The target is the retrotransposon gag domain-containing protein of Serpula lacrymans var. lacrymans.

Target sequence: MSNAAASKPTKFGQIVSFDGMPDQANRWILSAKAYFDINDTIYDLDKKKVFEALSHMEEGAALAWKETKLTEYTGLGKYPKWADFKTDFNGTFITANIKGRKEERGKKVEEANHPQQYN

Starting nanobody, numbered sequentially along the chain: QVQLVESGGGSVQAGGSLRLSCAASGYIFNIGLMAWFRQAPGKGDERVAVISVAMGITNYADSVKGRFTISQDNAKNTVYLQMNSLKPEDTALYYCASRLDDEDNKDYQNWGQGTQVTVSS

Co-folded model of the target and the binder:
């Protein structure tokens, strides 16, 4: 089994880094899912998928989010299911982009809310 | 329902090449993966190649890496398997399968009937 994991076999078969840019977020998370699906002998547990996705968040808002999530998961003693991780990711990086665009179009009214995407 | 129809099989001498086609029809909107499997006489099924329909990324069995290439033509709803440098051990019934793009379901739901590939020494 270990030798199968040592060979990364696709011409697009690696998850690229995600830096937190909202315009790339949806494609990035769907690409990660596709990567796990084609490597399903390796990624047979949701915690492996979640850990692998987080390992590609090394810059920008993605790094900050990763650090928050690792603290949360360590405190809980478990990783979430992939579906729950994806929902949380989407709430943070995709929903925030839609909300940010609406605020740019409006006046200079400060948005008081902290993003709840971390919960 | 999805229907999968393979073509392109046949006989070839070792070192030769063949290209298989798998045409998909019916309700194809939710297909996430297409794959090629093979079954040699007296052996179990082996997934030799897989492609993500939406993202185009691929994976291969070690036994065929560097020799086989999976690709797709979404305008024709067709997936191909280019098989180069064929060996007698590649002799098998080759068939394609599709799997839904589903968070929870890892099984292939649709299977073609297959096309025979025979590689002679």
């Amino acid at each position: 089994m270990s030798n199968a994991a040592a060979s990364k076999p696709t011409k697009f078969g690696q998850i690229v880094s995600f830096d937190g840019m909202p315009d790339q977020a949806n494609r990035w998370i769907l690409s990660a899912k596709a990567y796990f699906d084609i490597n399903d002998t390796i990624y047979d547990l949701d915690k492996k998928k979640v850990f692998e996705a987080l390992s590609h968040m090394e810059e920008g808002a993605a790094l900050a989010w990763k650090e928050t999530k690792l603290t949360e998961y360590t405190g809980l003693g478990k990783y979430p299911k992939w579906a729950d991780f994806k929902t949380d990711f989407n709430g943070t990086f995709i929903t925030a982009n839609i909300k940010g665009r609406k605020e740019e179009r409006g006046k200079k009214v400060e948005e008081a809310n902290h993003p709840q995407q971390y919960n | 329902q999805v229907q999968l129809v393979e073509s392109g099989g046949g006989s070839v001498q070792a070192g030769g090449s063949l290209r298989l086609s798998c045409a998909a029809s019916g309700y194809i909107f939710n297909i996430g993966l297409m794959a090629w499997f093979r079954q040699a006489p007296g052996k179990g099924d082996e997934r030799v190649a897989v492609i993500s329909v939406a993202m185009g990324i691929t994976n291969y069995a070690d036994s065929v890496k560097g020799r086989f290439t999976i690709s797709q033509d979404n305008a024709k709803n067709t997936v191909y398997l280019q098989m180069n440098s064929l060996k007698p051990e590649d002799t098998a019934l080759y068939y394609c399968a599709s799997r839904l793009d589903d968070e929870d379901n890892k099984d292939y739901q649709n299977w073609g009937q297959g096309t025979q590939v025979t590689v002679s020494s």

All structures and outcomes described here are computed predictions, not measurements.

## Step 1: Positions 29 and 58

The binder takes aspartate in place of Phe29, a CDR1 residue with no steady target contact, and glutamate in place of Thr58, a CDR2 residue that grazes the target's Ile38. Our model suggests that the pair enhances recognition, and it becomes the current lead.

The binder shifts: Glu58 rests against the target's Lys11 and forms a backbone-to-backbone hydrogen bond with it, while binder Ile57 reaches target Gly13. Asp29 stays out of contact. Closer engagement of this target loop may explain the gain, though neither substitution is tested alone.

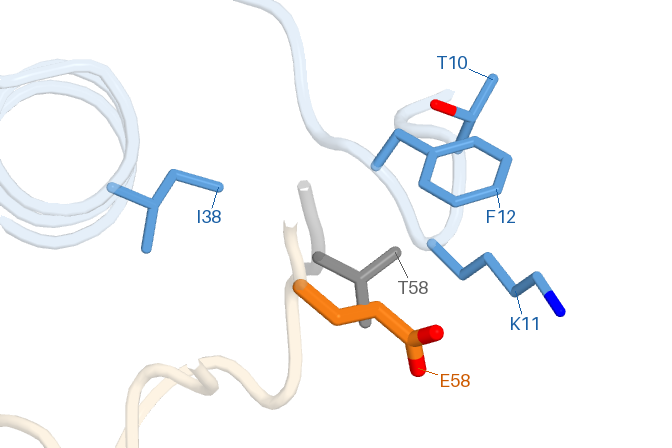
Glutamate (orange) in place of binder Thr58 (gray), with target Thr10, Lys11, Phe12 and Ile38 (blue). In every panel, a dashed line is a polar contact in that particular model; the text counts only contacts that most of the models share.

## Step 2: Position 52

Glycine goes in place of Ser52, a CDR2 residue that only brushes the target's Ala34 and Ile38. With this substitution, the binder plausibly binds far worse, by prediction, and the lead stands.

No reliable bound arrangement emerges. Such light contacts hardly explain the loss, but serine may help hold CDR2 in a shape that flexible glycine cannot maintain.

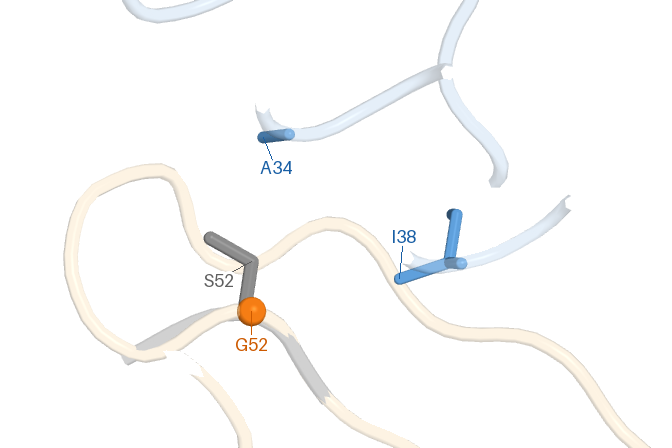
Glycine in place of Ser52, laid onto the earlier design's pose, with target Ala34 and Ile38.

## Step 3: Position 57

Tryptophan goes in place of Ile57, which lies in CDR2 against the target's loop residues Lys11, Phe12 and Gly13 and helix residues Ala34, Tyr35 and Ile38. Should the binder carry it, predicted affinity rises sharply, making this the current lead.

Trp57 touches the same residues except Lys11. Elsewhere, binder Asn59 meets Phe12, and binder Met55 draws back from Leu30, Ser31 and Ala34. The benefit probably comes from fit: a broad, flat ring can cover this largely nonpolar patch more fully than isoleucine.

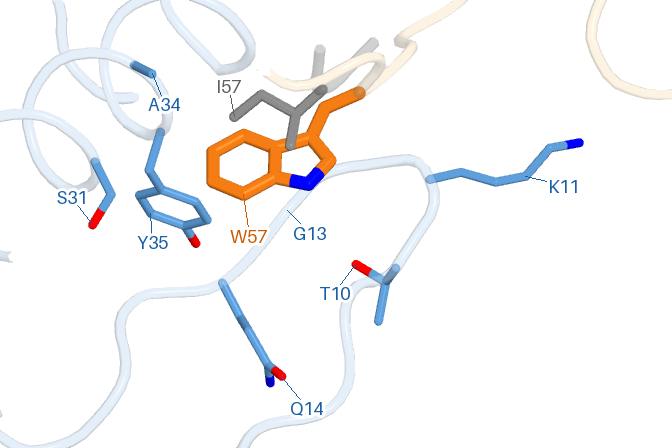
Tryptophan in place of Ile57, with target residues including Gly13, Ala34 and Tyr35.

## Step 4: Positions 59 and 103

Threonine goes in place of Asn59, and serine in place of Glu103. In CDR2, Asn59 touches the target's Phe12 and hydrogen-bonds to the backbone of Ile38. In CDR3, Glu103 hydrogen-bonds to target Trp82 and forms a salt bridge with Lys86. Given both substitutions, the variant is expected to bind less well than the lead and is set aside.

Thr59 keeps the hydrogen bond but trades Phe12 for contact with Ile38. Ser103 makes only a backbone hydrogen bond to target Lys33, which loses its salt bridge with binder Asp101. The missing charge pairs are a likely cost, although threonine may share the blame.

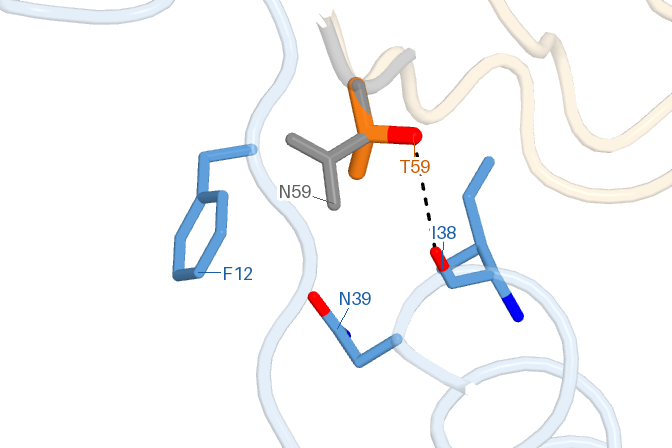
Threonine in place of Asn59, with target Phe12, Ile38 and Asn39.

## Step 5: Position 57

Asparagine goes in place of Trp57, which covers the target's Phe12, Gly13, Ala34, Tyr35 and Ile38. One would expect this variant to bind much more weakly than the lead, so tryptophan stays.

Asn57 reaches only Phe12 and Ile38, and binder Glu58 loses its backbone bond to Lys11. Binder Met55 returns to the target helix without making up the difference. A small polar amide seems a poor cover for this surface.

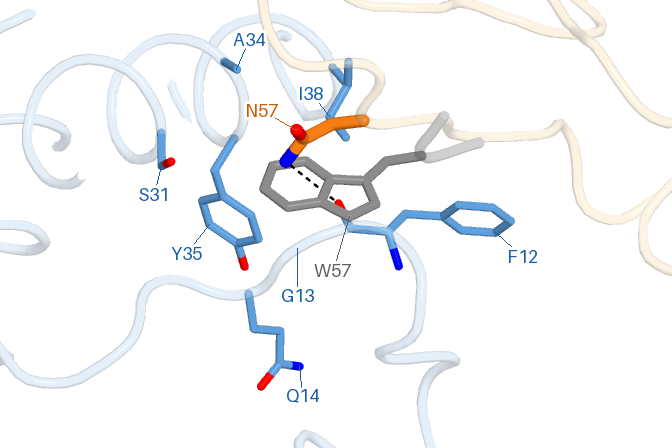
Asparagine in place of Trp57, with target residues including Phe12, Tyr35 and Ile38.

## Step 6: Position 57

Aspartate goes in place of Trp57, the ring spanning the target's loop and helix. Our model suggests that it greatly hinders recognition, and the lead is unchanged.

Asp57 touches only target Ile38, and Glu58 again loses its backbone bond to Lys11. Besides being short, aspartate is costly to strip of water, and it finds no charged partner here to repay that cost.

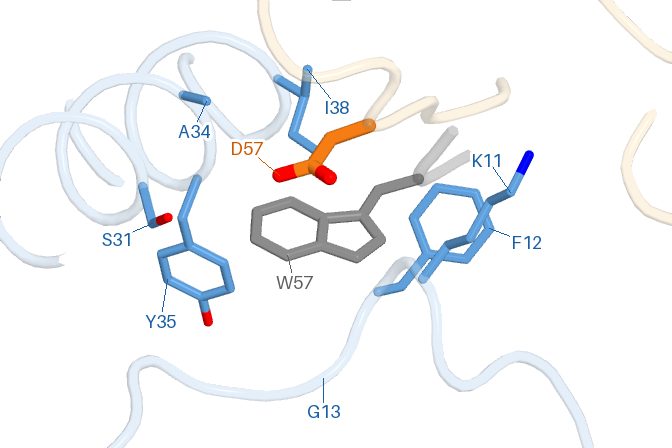
Aspartate in place of Trp57, with target residues including Phe12, Ala34 and Ile38.

## Step 7: Positions 57 and 58

Leucine goes in place of Trp57 on the same patch, and threonine in place of Glu58, which holds the target's Lys11 by a backbone hydrogen bond and a salt bridge. With these in place, the binder is predicted to bind far worse, and neither is kept.

Leu57 retains target Ala34, Tyr35 and Ile38 but misses Phe12 and Gly13, while Thr58 merely skims Ile38. Both positions thus let go of the loop. Their effects cannot be separated, but the earlier isoleucine also suggests that nonpolar character alone does not match tryptophan.

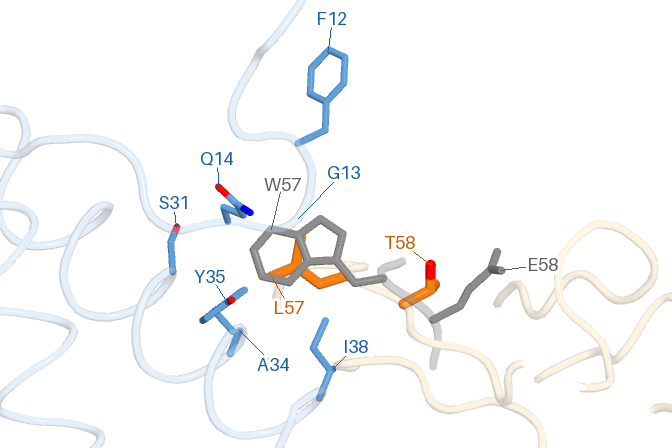
Leucine in place of Trp57 and threonine in place of Glu58, with target residues including Phe12, Gly13 and Ile38.

## Step 8: Position 29

Serine goes in place of Asp29, which has no lasting contact with the target. Should the binder carry it, computed affinity holds about steady, and the lead keeps aspartate.

Ser29 also stays clear of the target. The charge here appears dispensable, which hints that position 58 mattered more in step 1.

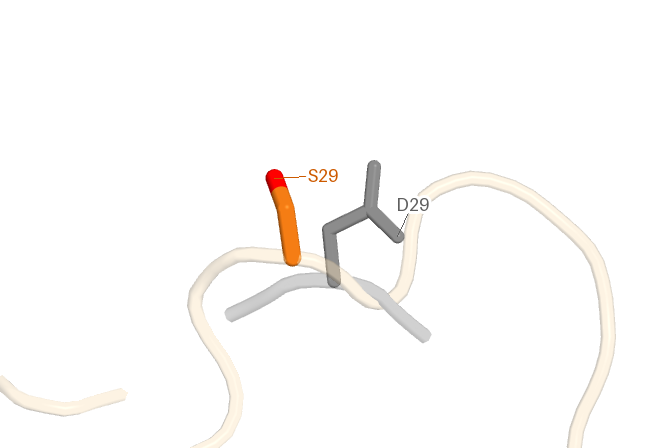
Serine in place of Asp29, with no target residue close enough to draw.

## Step 9: Positions 55 and 103

Tyrosine goes in place of Met55, a CDR2 residue now just grazing the target's Ser31 and Ala34. Aspartate goes in place of Glu103, the partner of target Trp82 and Lys86. Given these substitutions, the variant is expected to surpass the lead in binding, and it takes over.

Tyr55 lies against Ser31 and Ala34 and hydrogen-bonds to the Ser31 backbone. Asp103 keeps the Lys86 salt bridge while nestling against Trp82, Ala83 and Lys86. Binder Lys106 gains a salt bridge with target Asp46, and binder Asp101 loses its own with Lys33. The ring may cover the helix better, or the shorter acid may seat CDR3 more closely; either or both could help.

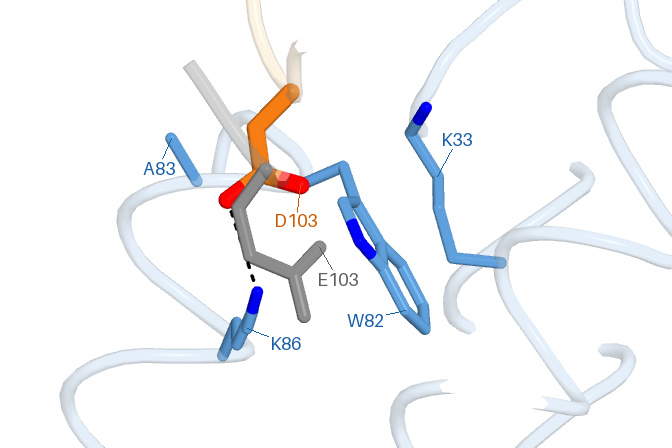
Aspartate in place of Glu103, with target Lys33, Trp82, Ala83 and Lys86.

## Step 10: Positions 33 and 55

Isoleucine goes in place of Leu33, which sits in CDR1 against the target's Asp37 and Ile38. Tryptophan goes in place of Tyr55, the partner of target Ser31 and Ala34. One would expect weaker binding than the lead's, and the pair is dropped.

Ile33 loses Ile38. Trp55 extends to target Arg27 and Leu30 but lacks the Ser31 hydrogen bond, and the binder repositions. The larger ring may displace it, or isoleucine's branching may fit less well. Touching more residues does not ensure a better prediction.

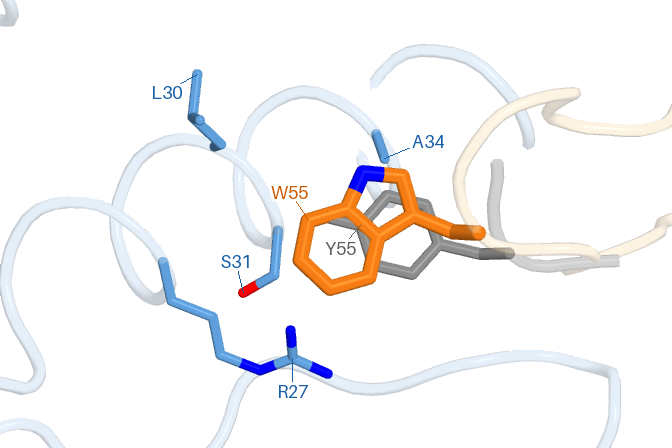
Tryptophan in place of Tyr55, with target Arg27, Leu30, Ser31 and Ala34.

## Step 11: Positions 52 and 55

Valine goes in place of Ser52, which sits lightly by the target's Ala34 and Ile38, and phenylalanine in place of Tyr55, which is hydrogen-bonded to target Ser31. Our model suggests that the pair severely hinders recognition, so the lead stands.

Val52 presses on Ala34 and Ile38, Phe55 lies along Leu30, Ser31 and Ala34 without the hydrogen bond, and the binder moves. Each substitution removes a hydroxyl, and either could be responsible. Together with glycine's result, this hints that serine's particular size and polarity suit position 52.

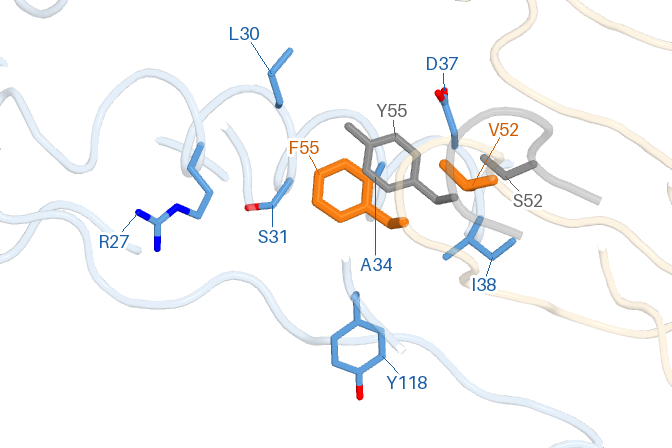
Phenylalanine in place of Tyr55 and valine in place of Ser52, with target residues including Ser31, Ala34 and Ile38.

## Step 12: Position 58

Lysine goes in place of Glu58, which in the current lead only skims the target's Phe12 and Ile38. With lysine in place, predicted binding is worse, and glutamate stays.

Lys58 just brushes Ile38, and the distant salt bridge between binder Lys106 and target Asp46 disappears. The local contacts explain little. A positive charge may be unwelcome near the loop bearing target Lys11, though no direct repulsion appears.

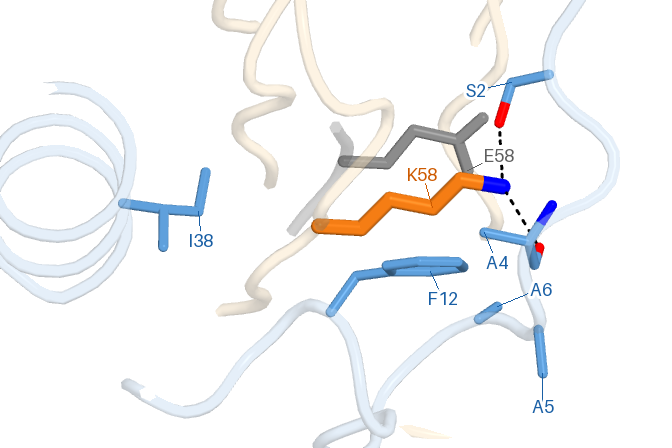
Lysine in place of Glu58, with target residues including Ala5, Phe12 and Ile38.

## Step 13: Positions 33 and 99

Tryptophan goes in place of Leu33, which touches the target's Asp37 and Ile38. Glutamate goes in place of Arg99, a CDR3 residue forming salt bridges with target Asp37 and Asp40. Should the binder carry both, predicted affinity falls steeply, and neither is kept.

The prediction settles on no dependable complex. Glutamate would face two acids and probably be repelled, while tryptophan could crowd the helix. Either might be enough to disrupt the interface.

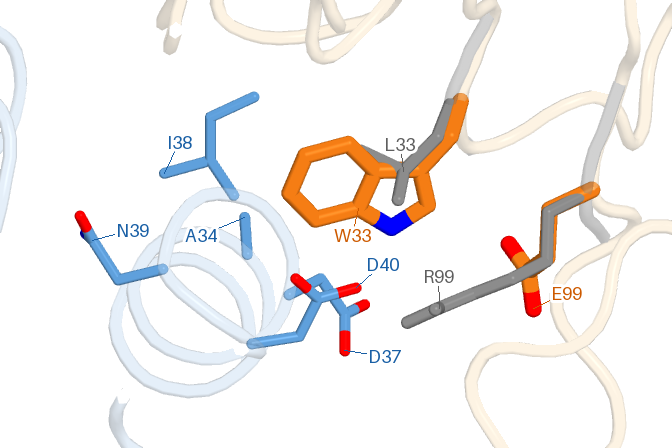
Tryptophan in place of Leu33 and glutamate in place of Arg99, laid onto the earlier design's pose, with target residues including Asp37, Ile38 and Asp40.

## Step 14: Position 50

Threonine goes in place of Val50, a CDR2 residue resting on the target's Ile38. Given this substitution, the variant is expected to roughly equal the lead in binding, and valine stays.

Thr50 keeps the contact. The binder shifts, letting its Asn59 touch Ile38 and hydrogen-bond to target Asn39, with no net gain. Threonine and valine have nearly the same shape, which may matter more here than polarity.

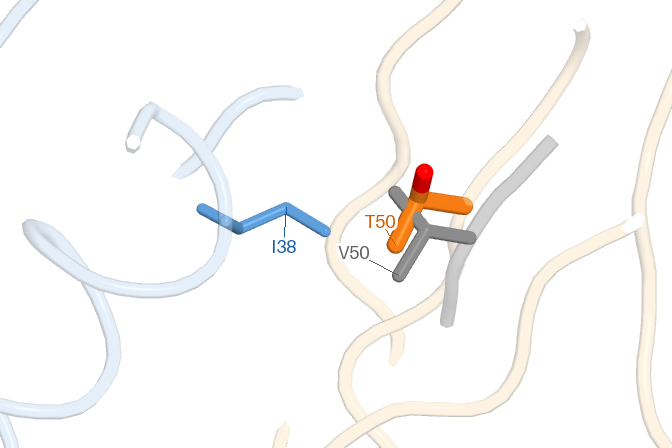
Threonine in place of Val50, with target Ile38.

## Step 15: Position 100

Tyrosine goes in place of Leu100, a CDR3 residue without a steady target contact. One would expect about equally tight binding, and the lead is unchanged.

Tyr100 does not engage the target either. Binder Tyr55 loses its hydrogen bond to Ser31, and binder Lys106 its salt bridge to Asp46. Neither interaction therefore seems essential, a reason not to blame earlier losses on them alone.

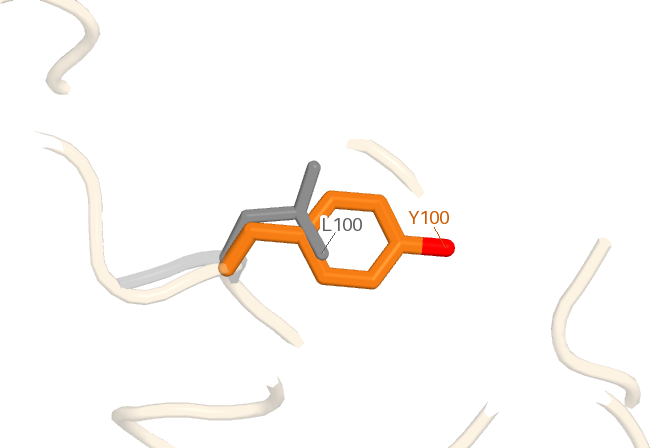
Tyrosine in place of Leu100, with no target residue close enough to draw.

## Step 16: Positions 100 and 104

Tyrosine goes in place of both Leu100, which lacks a steady contact, and Asp104, which grazes the target's Ala83. Our model suggests that recognition is essentially unaffected, and the lead stands.

Tyr100 remains uninvolved, Tyr104 leans on Ala83, and binder Asp101 regains its salt bridge with target Lys33. These additions at the edge of the interface may be too exposed to water to contribute much.

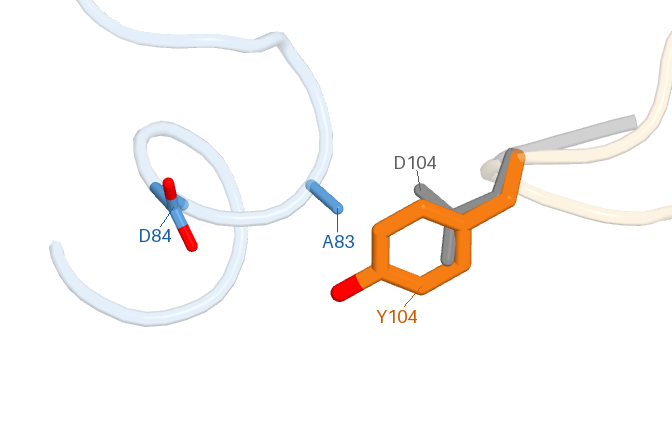
Tyrosine in place of Asp104, with target Ala83 and Asp84.

## Step 17: Positions 55 and 58

Leucine goes in place of Tyr55, which meets the target's Ser31 and Ala34, and aspartate in place of Glu58, which skims target Phe12 and Ile38. With both in place, the binder is predicted to bind far worse, and the pair is dropped.

Leu55 keeps both neighbours but not the hydrogen bond, Asp58 only brushes Ile38, and binder Trp57 loses Ile38. Changing residues on both sides of the tryptophan may unseat it, though the cost cannot be assigned to either substitution.

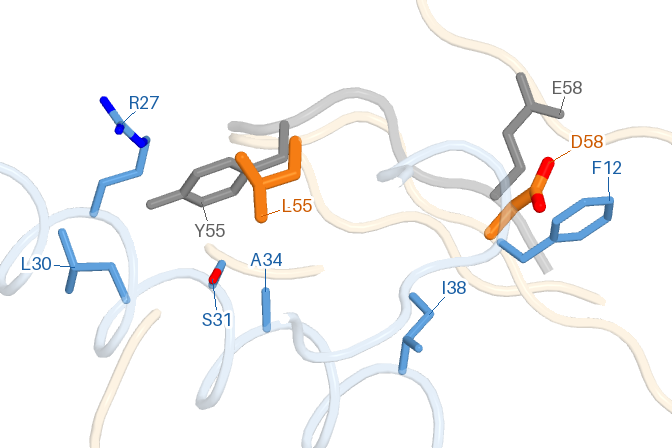
Leucine in place of Tyr55 and aspartate in place of Glu58, with target residues including Ser31, Ala34 and Ile38.

## The resulting design

The best design is the lead from step 9, carrying Asp29, Tyr55, Trp57, Glu58 and Asp103. It is predicted to bind far better than the starting nanobody, with a confidently modelled interface.

Final sequence: QVQLVESGGGSVQAGGSLRLSCAASGYIDNIGLMAWFRQAPGKGDERVAVISVAYGWENYADSVKGRFTISQDNAKNTVYLQMNSLKPEDTALYYCASRLDDDDNKDYQNWGQGTQVTVSS

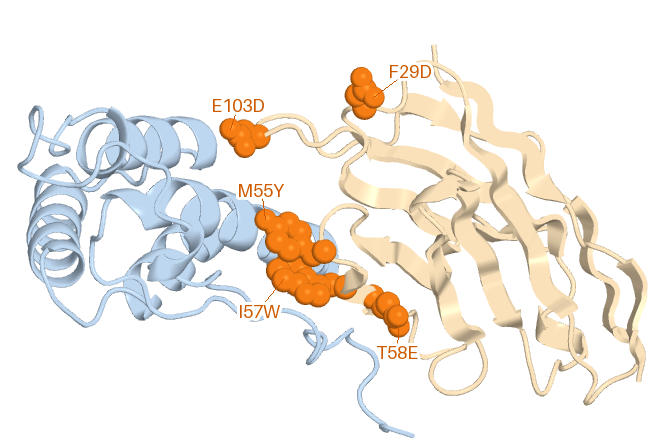
The final complex, with the target pale blue, the binder pale orange and side chains that differ from the start as orange spheres.

## What this target wants

The predictions most clearly favor tryptophan at binder position 57, bridging the target's Phe12 and Gly13 to Ala34, Tyr35 and Ile38. Smaller residues do much worse there, whether polar or aliphatic. Nearby, they favor a small serine at 52, glutamate at 58 and, on evidence from paired substitutions, tyrosine at 55 against Ser31 and Ala34. Target Ile38 is also met by binder Leu33, a valine-shaped residue at 50 and a backbone-directed hydrogen bond from Asn59.

Around this core, the favored designs match charges: binder Arg47 with target Asp40, Arg99 with Asp37 and Asp40, and an acid at 103 with Lys86. Binder positions 29, 100 and 104 tolerate the changes tried with little predicted effect.

The predictions argue against shrinking position 57, glycine at 52 and lysine at 58. Less certainly, since each came with another substitution, they discourage valine at 52, replacing Tyr55, a bulky residue at 33 and an acid at 99.